Client: Which surface does the starting 71-residue minibinder cover on this Prevotellaceae PIN-domain protein, a predicted nucleic acid-binding protein?

Target: MKRVFLDTNILVDYVLGREHGDDAEQLLQHGKNGTVSLSASYLTFANMAYILKGKTDVYGLFHNLHEYIAVLPTDDAQLVAAMGQRVRDFEDMLQYQCAKAAGCDVIVTNNGRDFAEFCNLPLLTAAEFLTELSGK

Starting binder: QRRYRRTARDIRDARIQIRRLRELAREIARARRRLDSSSGRDREEAERHFEDLKEQFAIAKRILKLFEPPQ

Structure prediction before any mutation:
């Protein structure tokens, strides 16, 4: 089974109705039916709470997502590793360290440039991942 | 590995989203009437409020969709 790490922005783009939200929805369906193992950092929930403040009550959303998205462990070693290299997007580096520590197979992000500076895991957009999953 | 299973909590949370959508629809109707009768600085504030409510409604709709069983 493919172990997928979701970039925070996959979920934000769906909820806010941004471009690529339909791809995010399809990916979430695969997580719901158990076709793929979806995961994220707990930082994803902190960021979503900040972005959605004053726009919605996040508790129902978070309870729902938590049922089919595994929240991966974080620790001091991940922070130390992230601080060991200067990068443009420190938050994406923290997401990478979390995915790496858990042994994820791929990071799914529509902002692969933000990860490309440091990431040694496969980087796929939601659309690219869905295409690969279908065998095309 | 996780699978989505609709629980009593999910049913309750979906009902909360439905109530939120109904409330927002009423608030949007009121905000539209205020916008239509506004001018100057008051109109700018009424327009921001109206657009904010529409954003909240769209978000609530997308959240409600997550409670649908997987296809």

Consultant: It covers a mostly helical patch, including target Y14 to G17, E25, Q29, K32, N33, K55, T56 and much of G60 to Y68. The binder uses both terminal loops, the start of helix 1 and the end of helix 2. All structures and effects here come from comparing computed models, not from measurements.

Client: Do the binder mutations R5->I, F67->Q and E68->S leave affinity intact?

Consultant: Yes, predicted affinity is about the same, so the start remains the baseline. Loop position 5 only grazes target E67 either way. Q67, in helix 2, keeps phenylalanine's contact with target N64 but loses G60. Position 68 hydrogen-bonds to target K32 through its backbone, which serine can do equally well.

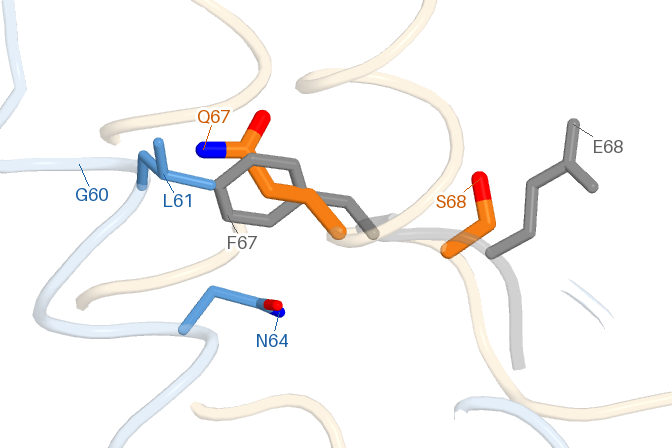
F67->Q and E68->S near target G60, L61 and N64, with old side chains gray, new ones orange and target residues blue. These views use one predicted model apiece and draw its polar contacts as dashes; the description keeps to bonds found in a majority of the models.

Client: What is the expected outcome of R2->K, Y4->W and R9->Q?

Consultant: Probably improved binding, and this variant becomes the baseline. In the N-terminal loop, K2 adds a hydrogen bond to the backbone of target I69 and packing against E67. W4 lies against target K32, E67 and Y68 as tyrosine did, but hydrogen-bonds to E67 instead of N64, plausibly through its indole NH. In helix 1, Q9 and the unchanged D13 gain hydrogen bonds to target H63, while binder T7 gains one to E67. This richer polar network may explain the gain, though no single mutation can be credited.

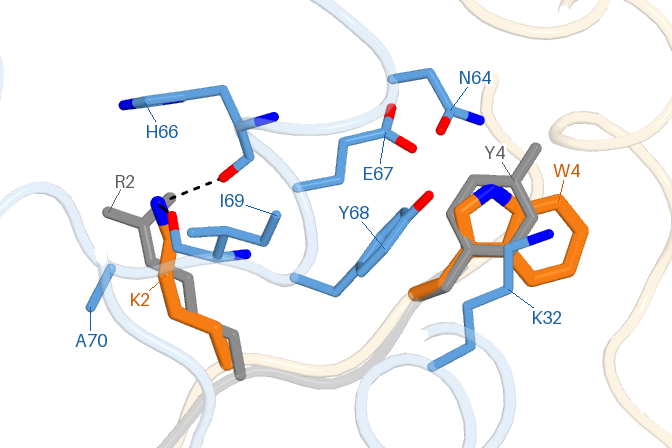
R2->K and Y4->W beside target K32, N64 and H66 through A70.

Client: Are K2->R, Q9->M and I63->P harmful or helpful to the complex?

Consultant: Very harmful in the prediction, and the binder sits differently. I63 rested against target T56 and L61, whereas P63 and R2 find no lasting contact, and M9 moves from target H63 to G60. Arginine was accommodated at position 2 in the start, so I suspect the proline more, since it can distort helix 2.

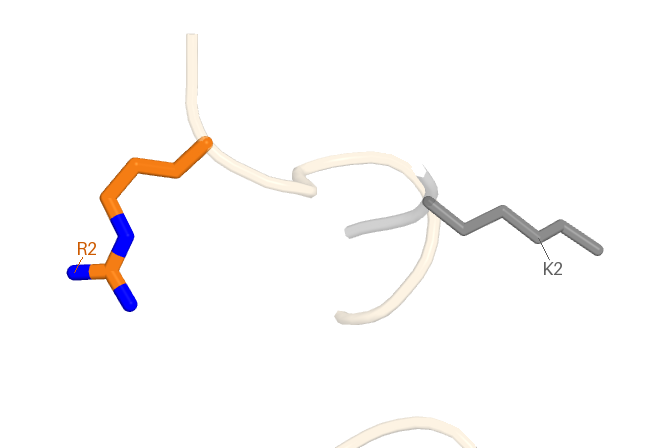
K2->R, with the old binder overlaid on the new pose and no target residue near enough to draw.

Client: Should I prioritize K2->H, Q9->N and L66->M?

Consultant: No, predicted binding falls sharply. H2 loses lysine's hydrogen bonds to the target backbone and only brushes K32 and G34. The shorter N9 no longer holds target H63. M66, in helix 2, keeps target Y14 and also reaches L61 and L65, but that extra packing evidently fails to rescue the combination.

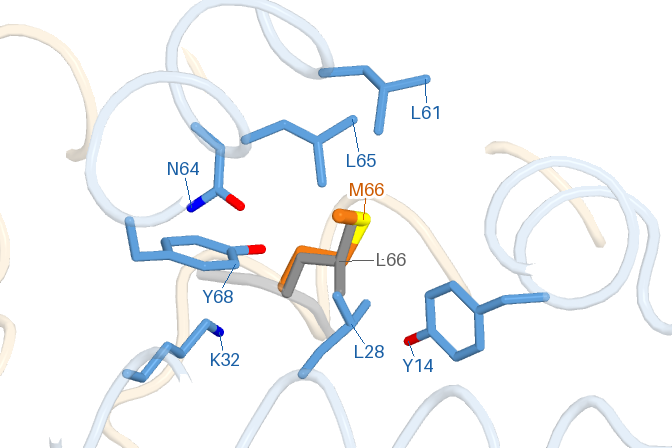
L66->M among target Y14, K32, L61, N64 and L65.

Client: Would K2->V with R5->Y make a stronger or weaker binder?

Consultant: Weaker, by prediction. Valine has no side-chain hydrogen-bond donor and just skims target K32, while Y5 gives up arginine's faint touch on target E67. Binder W4 also loses its backbone bond to target K32 and its hold on E67, suggesting that the disturbance spreads along the loop.

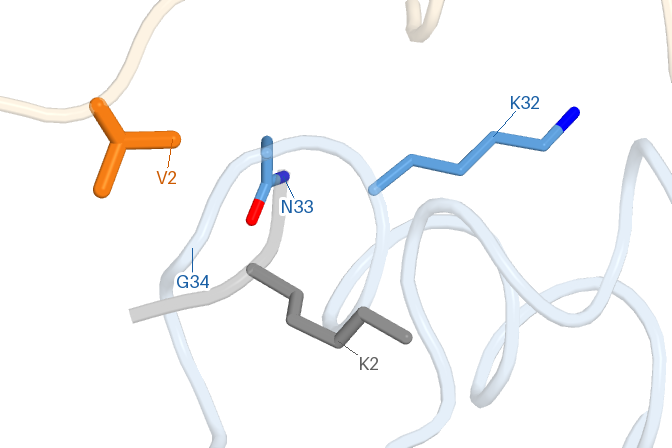
K2->V near target K32, N33 and G34, with the old binder overlaid on the new pose.

Client: Relative to the baseline, is the Q1->G, R3->P variant tighter or looser?

Consultant: Neither; modelled affinity roughly matches, and the baseline stays. Position 1 swaps a glancing contact with target S37 for similar ones with M1 and G34. P3 only grazes target N33, where arginine packed. Binder K2 loses target H66, E67 and Y68, so those contacts appear dispensable.

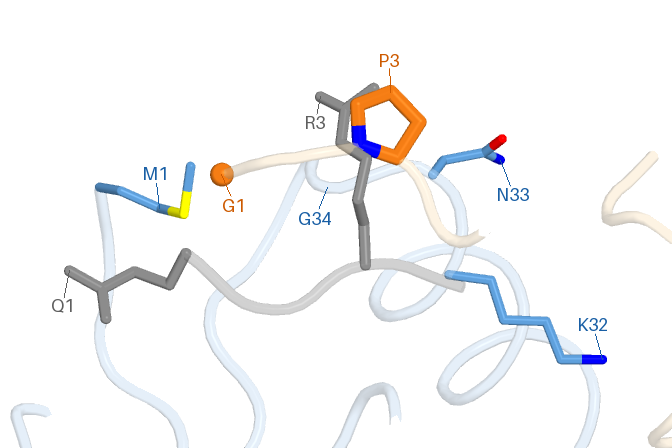
Q1->G and R3->P near target M1 and K32 through G34, with the old binder overlaid on the new pose.

Client: Does affinity survive D10->V, E55->K and P70->G?

Consultant: No, predicted affinity drops steeply. V10 removes a negative charge near target E67, which might seem useful. But binder E55, in helix 2, formed a salt bridge with target K55, and its replacement brings a like charge and loses contact. In the C-terminal loop, flexible G70 gives up proline's packing on target K32 and N33. Either loss could contribute, and binder W4 also loses its bond to target E67.

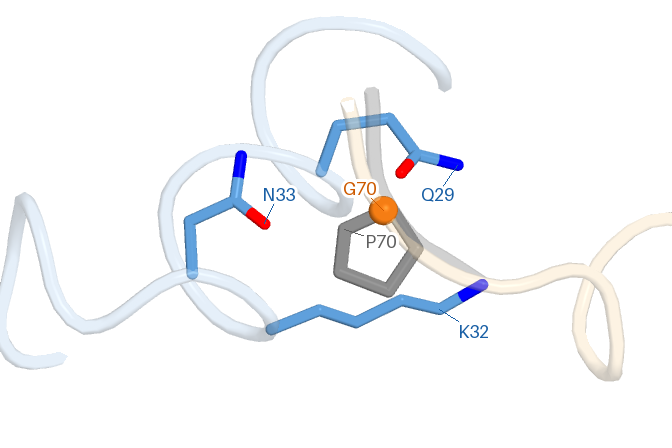
P70->G beside target Q29, K32 and N33.

Client: What should I expect from T7->S and F67->M?

Consultant: Probably unchanged binding, so neither is carried forward. Serine keeps the hydroxyl at loop position 7 and still hydrogen-bonds to target E67. Methionine covers target G60 and N64 as phenylalanine did, suggesting that an aromatic ring is unnecessary there.

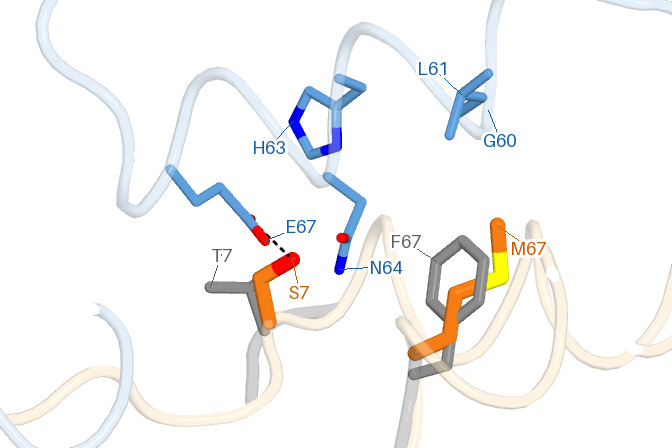
T7->S and F67->M near target G60, H63, N64 and E67.

Client: Do D10->N and F67->M help or harm the complex?

Consultant: Neither; they are predicted to be roughly neutral, and the baseline stands. In helix 1, N10 turns a like-charge encounter with target E67 into a hydrogen bond, and binder R3 gains a backbone bond there. However, binder W4 and T7 lose their bonds to that glutamate, so it may simply be exchanging partners. M67 retains only target G60.

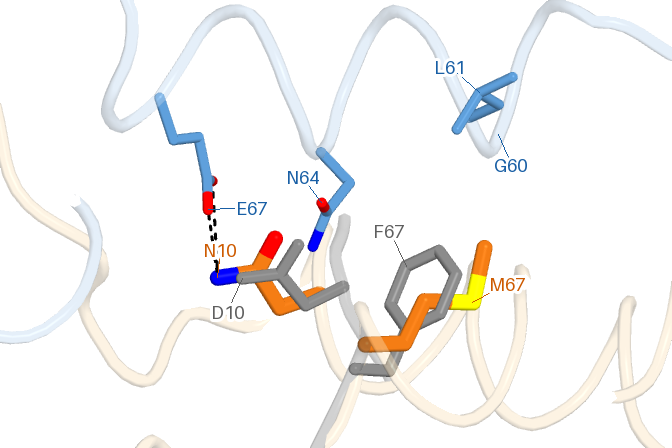
D10->N and F67->M near target G60, N64 and E67.

Client: Should K2->L with W4->R be high on my list to make?

Consultant: No, computed binding falls a long way. L2 has no stable target contact. R4 still touches target K32 but loses the backbone bond to it, along with E67 and Y68. Arginine probably replaces a broad ring poorly, especially beside a positive lysine, though the mutations are not separated. Binder R62 and E68 also lose hydrogen bonds to the target.

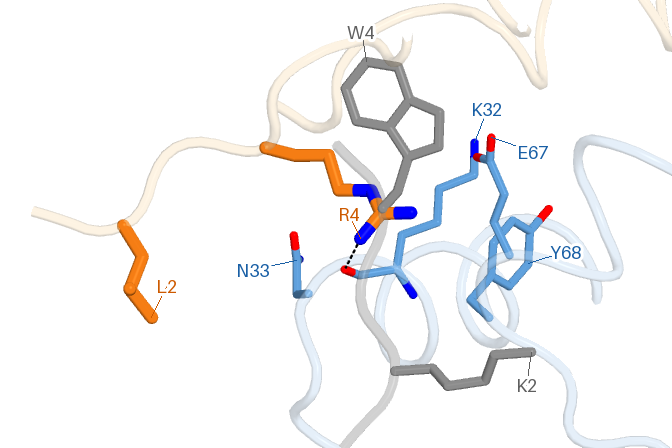
K2->L and W4->R near target K32, N33, E67 and Y68, with the old binder overlaid on the new pose.

Client: Would you call the result of I18->E, D42->T and F67->M stronger or weaker?

Consultant: Neither; it is predicted to be comparable, and we keep the baseline. Position 18 in helix 1 and position 42 in helix 2 do not engage the target before or after. M67 reproduces phenylalanine's packing on target G60 and N64.

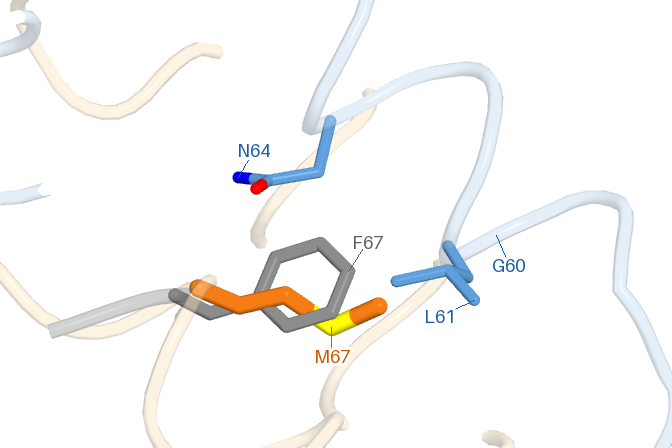
F67->M beside target G60, L61 and N64.

Client: Do R3->P, E23->R and I28->V give a tighter or looser binder than the baseline?

Consultant: Neither; expected affinity is similar, so they are set aside. Here proline takes over arginine's packing on target N33. Positions 23 and 28 in helix 1 stay off the interface, which probably explains why even a charge reversal is tolerated.

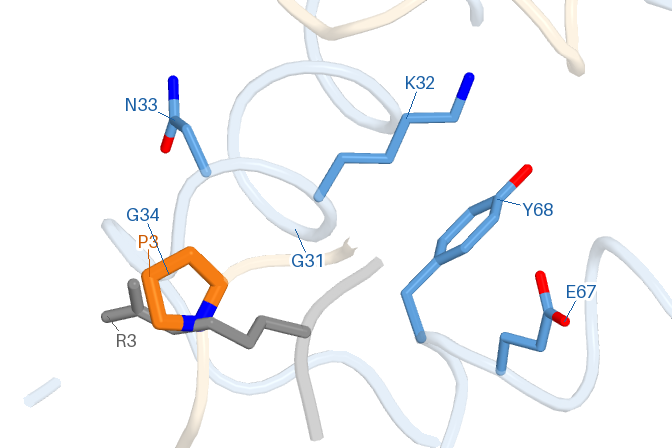
R3->P near target G31 through G34, E67 and Y68.

Client: Do Q1->G and F67->M preserve affinity?

Consultant: Yes, modelled affinity is essentially intact, and the baseline is unchanged. G1 trades a light touch on target S37 for equally light ones on M1 and G34. M67 holds target G60 but loses N64, apparently at little cost.

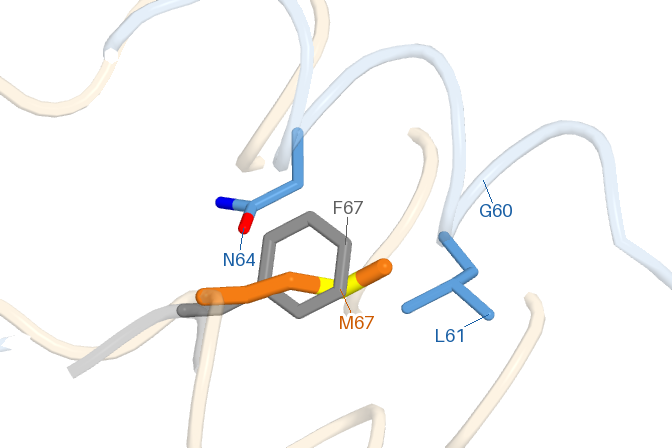
F67->M near target G60, L61 and N64.

Client: What outcome is expected for Q1->G with R6->P?

Consultant: Probably improved binding, making this the new baseline. G1 now forms a backbone-to-backbone hydrogen bond with target G34. Binder R3 gains a hydrogen bond to target N33, and D10 one to N64, although K2 loses H66, E67 and Y68. Like the arginine it replaces, P6 has no persistent target contact. Since Q1->G brought no predicted gain with other partners, proline may help indirectly by restricting the loop's shape, but it is not tested alone.

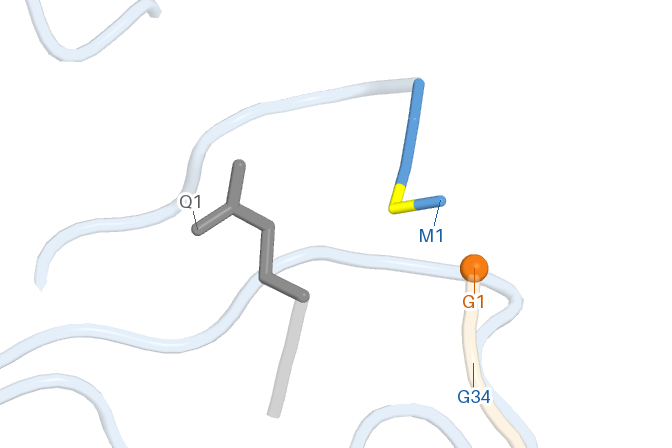
Q1->G beside target M1 and G34, with the old binder overlaid on the new pose.

Client: Are R3->P, T7->S and F67->M helpful or harmful on that baseline?

Consultant: Roughly neutral in the prediction, so they are not adopted. S7 keeps the bond to target E67, and M67 keeps G60 but not N64. P3 loses target N33, while binder G1 and E68 lose their backbone bonds to the target. The contacts do not explain why this costs so little.

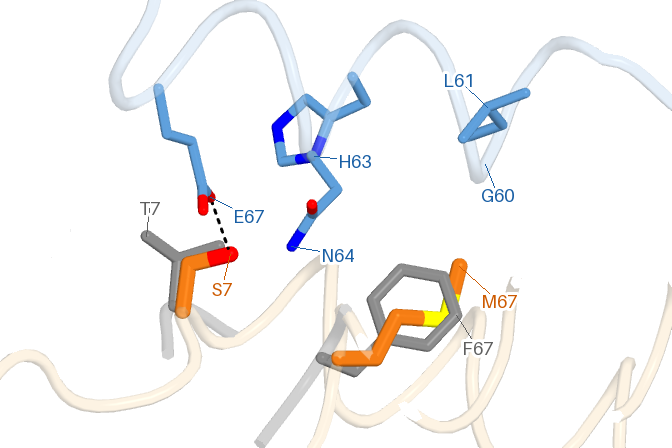
T7->S and F67->M beside target G60, H63, N64 and E67.

Client: Should I prioritize T7->N, P70->R and Q71->H?

Consultant: No, predicted binding falls. N7 still hydrogen-bonds to target E67, so the C-terminal loop is the likelier cause. R70 leaves target K32 and N33 for Q29, and H71 loses the backbone bonds that glutamine made to target Q29 and N33. Binder G1 also loses its bond to target G34.

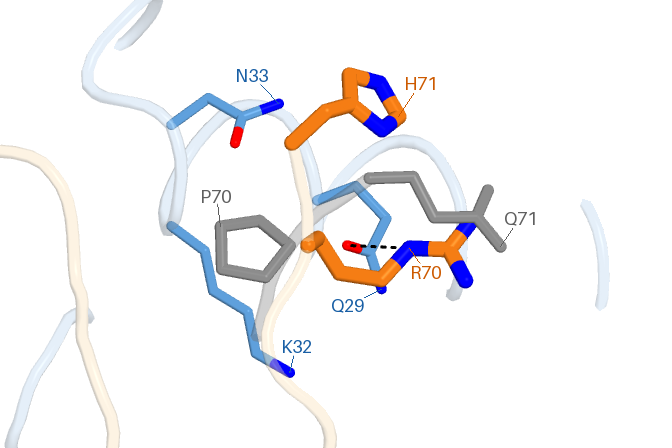
P70->R and Q71->H near target Q29, K32 and N33.

Client: Which design comes out best, and what does this target want?

Consultant: The best predicted binder carries Q1->G, R2->K, Y4->W, R6->P and R9->Q, and its interface is modelled with confidence.

Final binder: GKRWRPTAQDIRDARIQIRRLRELAREIARARRRLDSSSGRDREEAERHFEDLKEQFAIAKRILKLFEPPQ

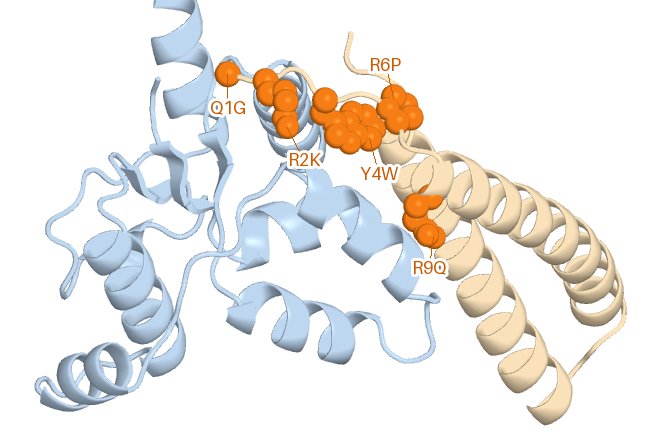
The whole final complex, with the target pale blue, the binder pale orange and side chains that differ from the start as orange spheres.

Consultant: The predictions favor an N-terminal loop with a large aromatic at position 4, against target K32, E67 and Y68, and a small hydrogen-bonding residue at 7 for target E67. They favor G1 together with P6, and glutamine at 9 against target H63. Keep K2, cautiously: every variant replacing it in the baseline fares worse, but each has other mutations, and K2 makes no steady contact in the final design.

In helix 2, the favored designs retain hydrophobic I59, I63 and L66 against target L16, T56, L61 and Y14, with R62 along target Y14, V15 and G17. Binder E55 and K65 supply opposite charges for target K55 and E25. Position 67 accepts phenylalanine, methionine or glutamine, while P70 and Q71 hold the tail against target Q29, K32 and N33.

The predictions argue against proline at 63, arginine at 4, lysine at 55 and replacing P70, although each appears only alongside other mutations.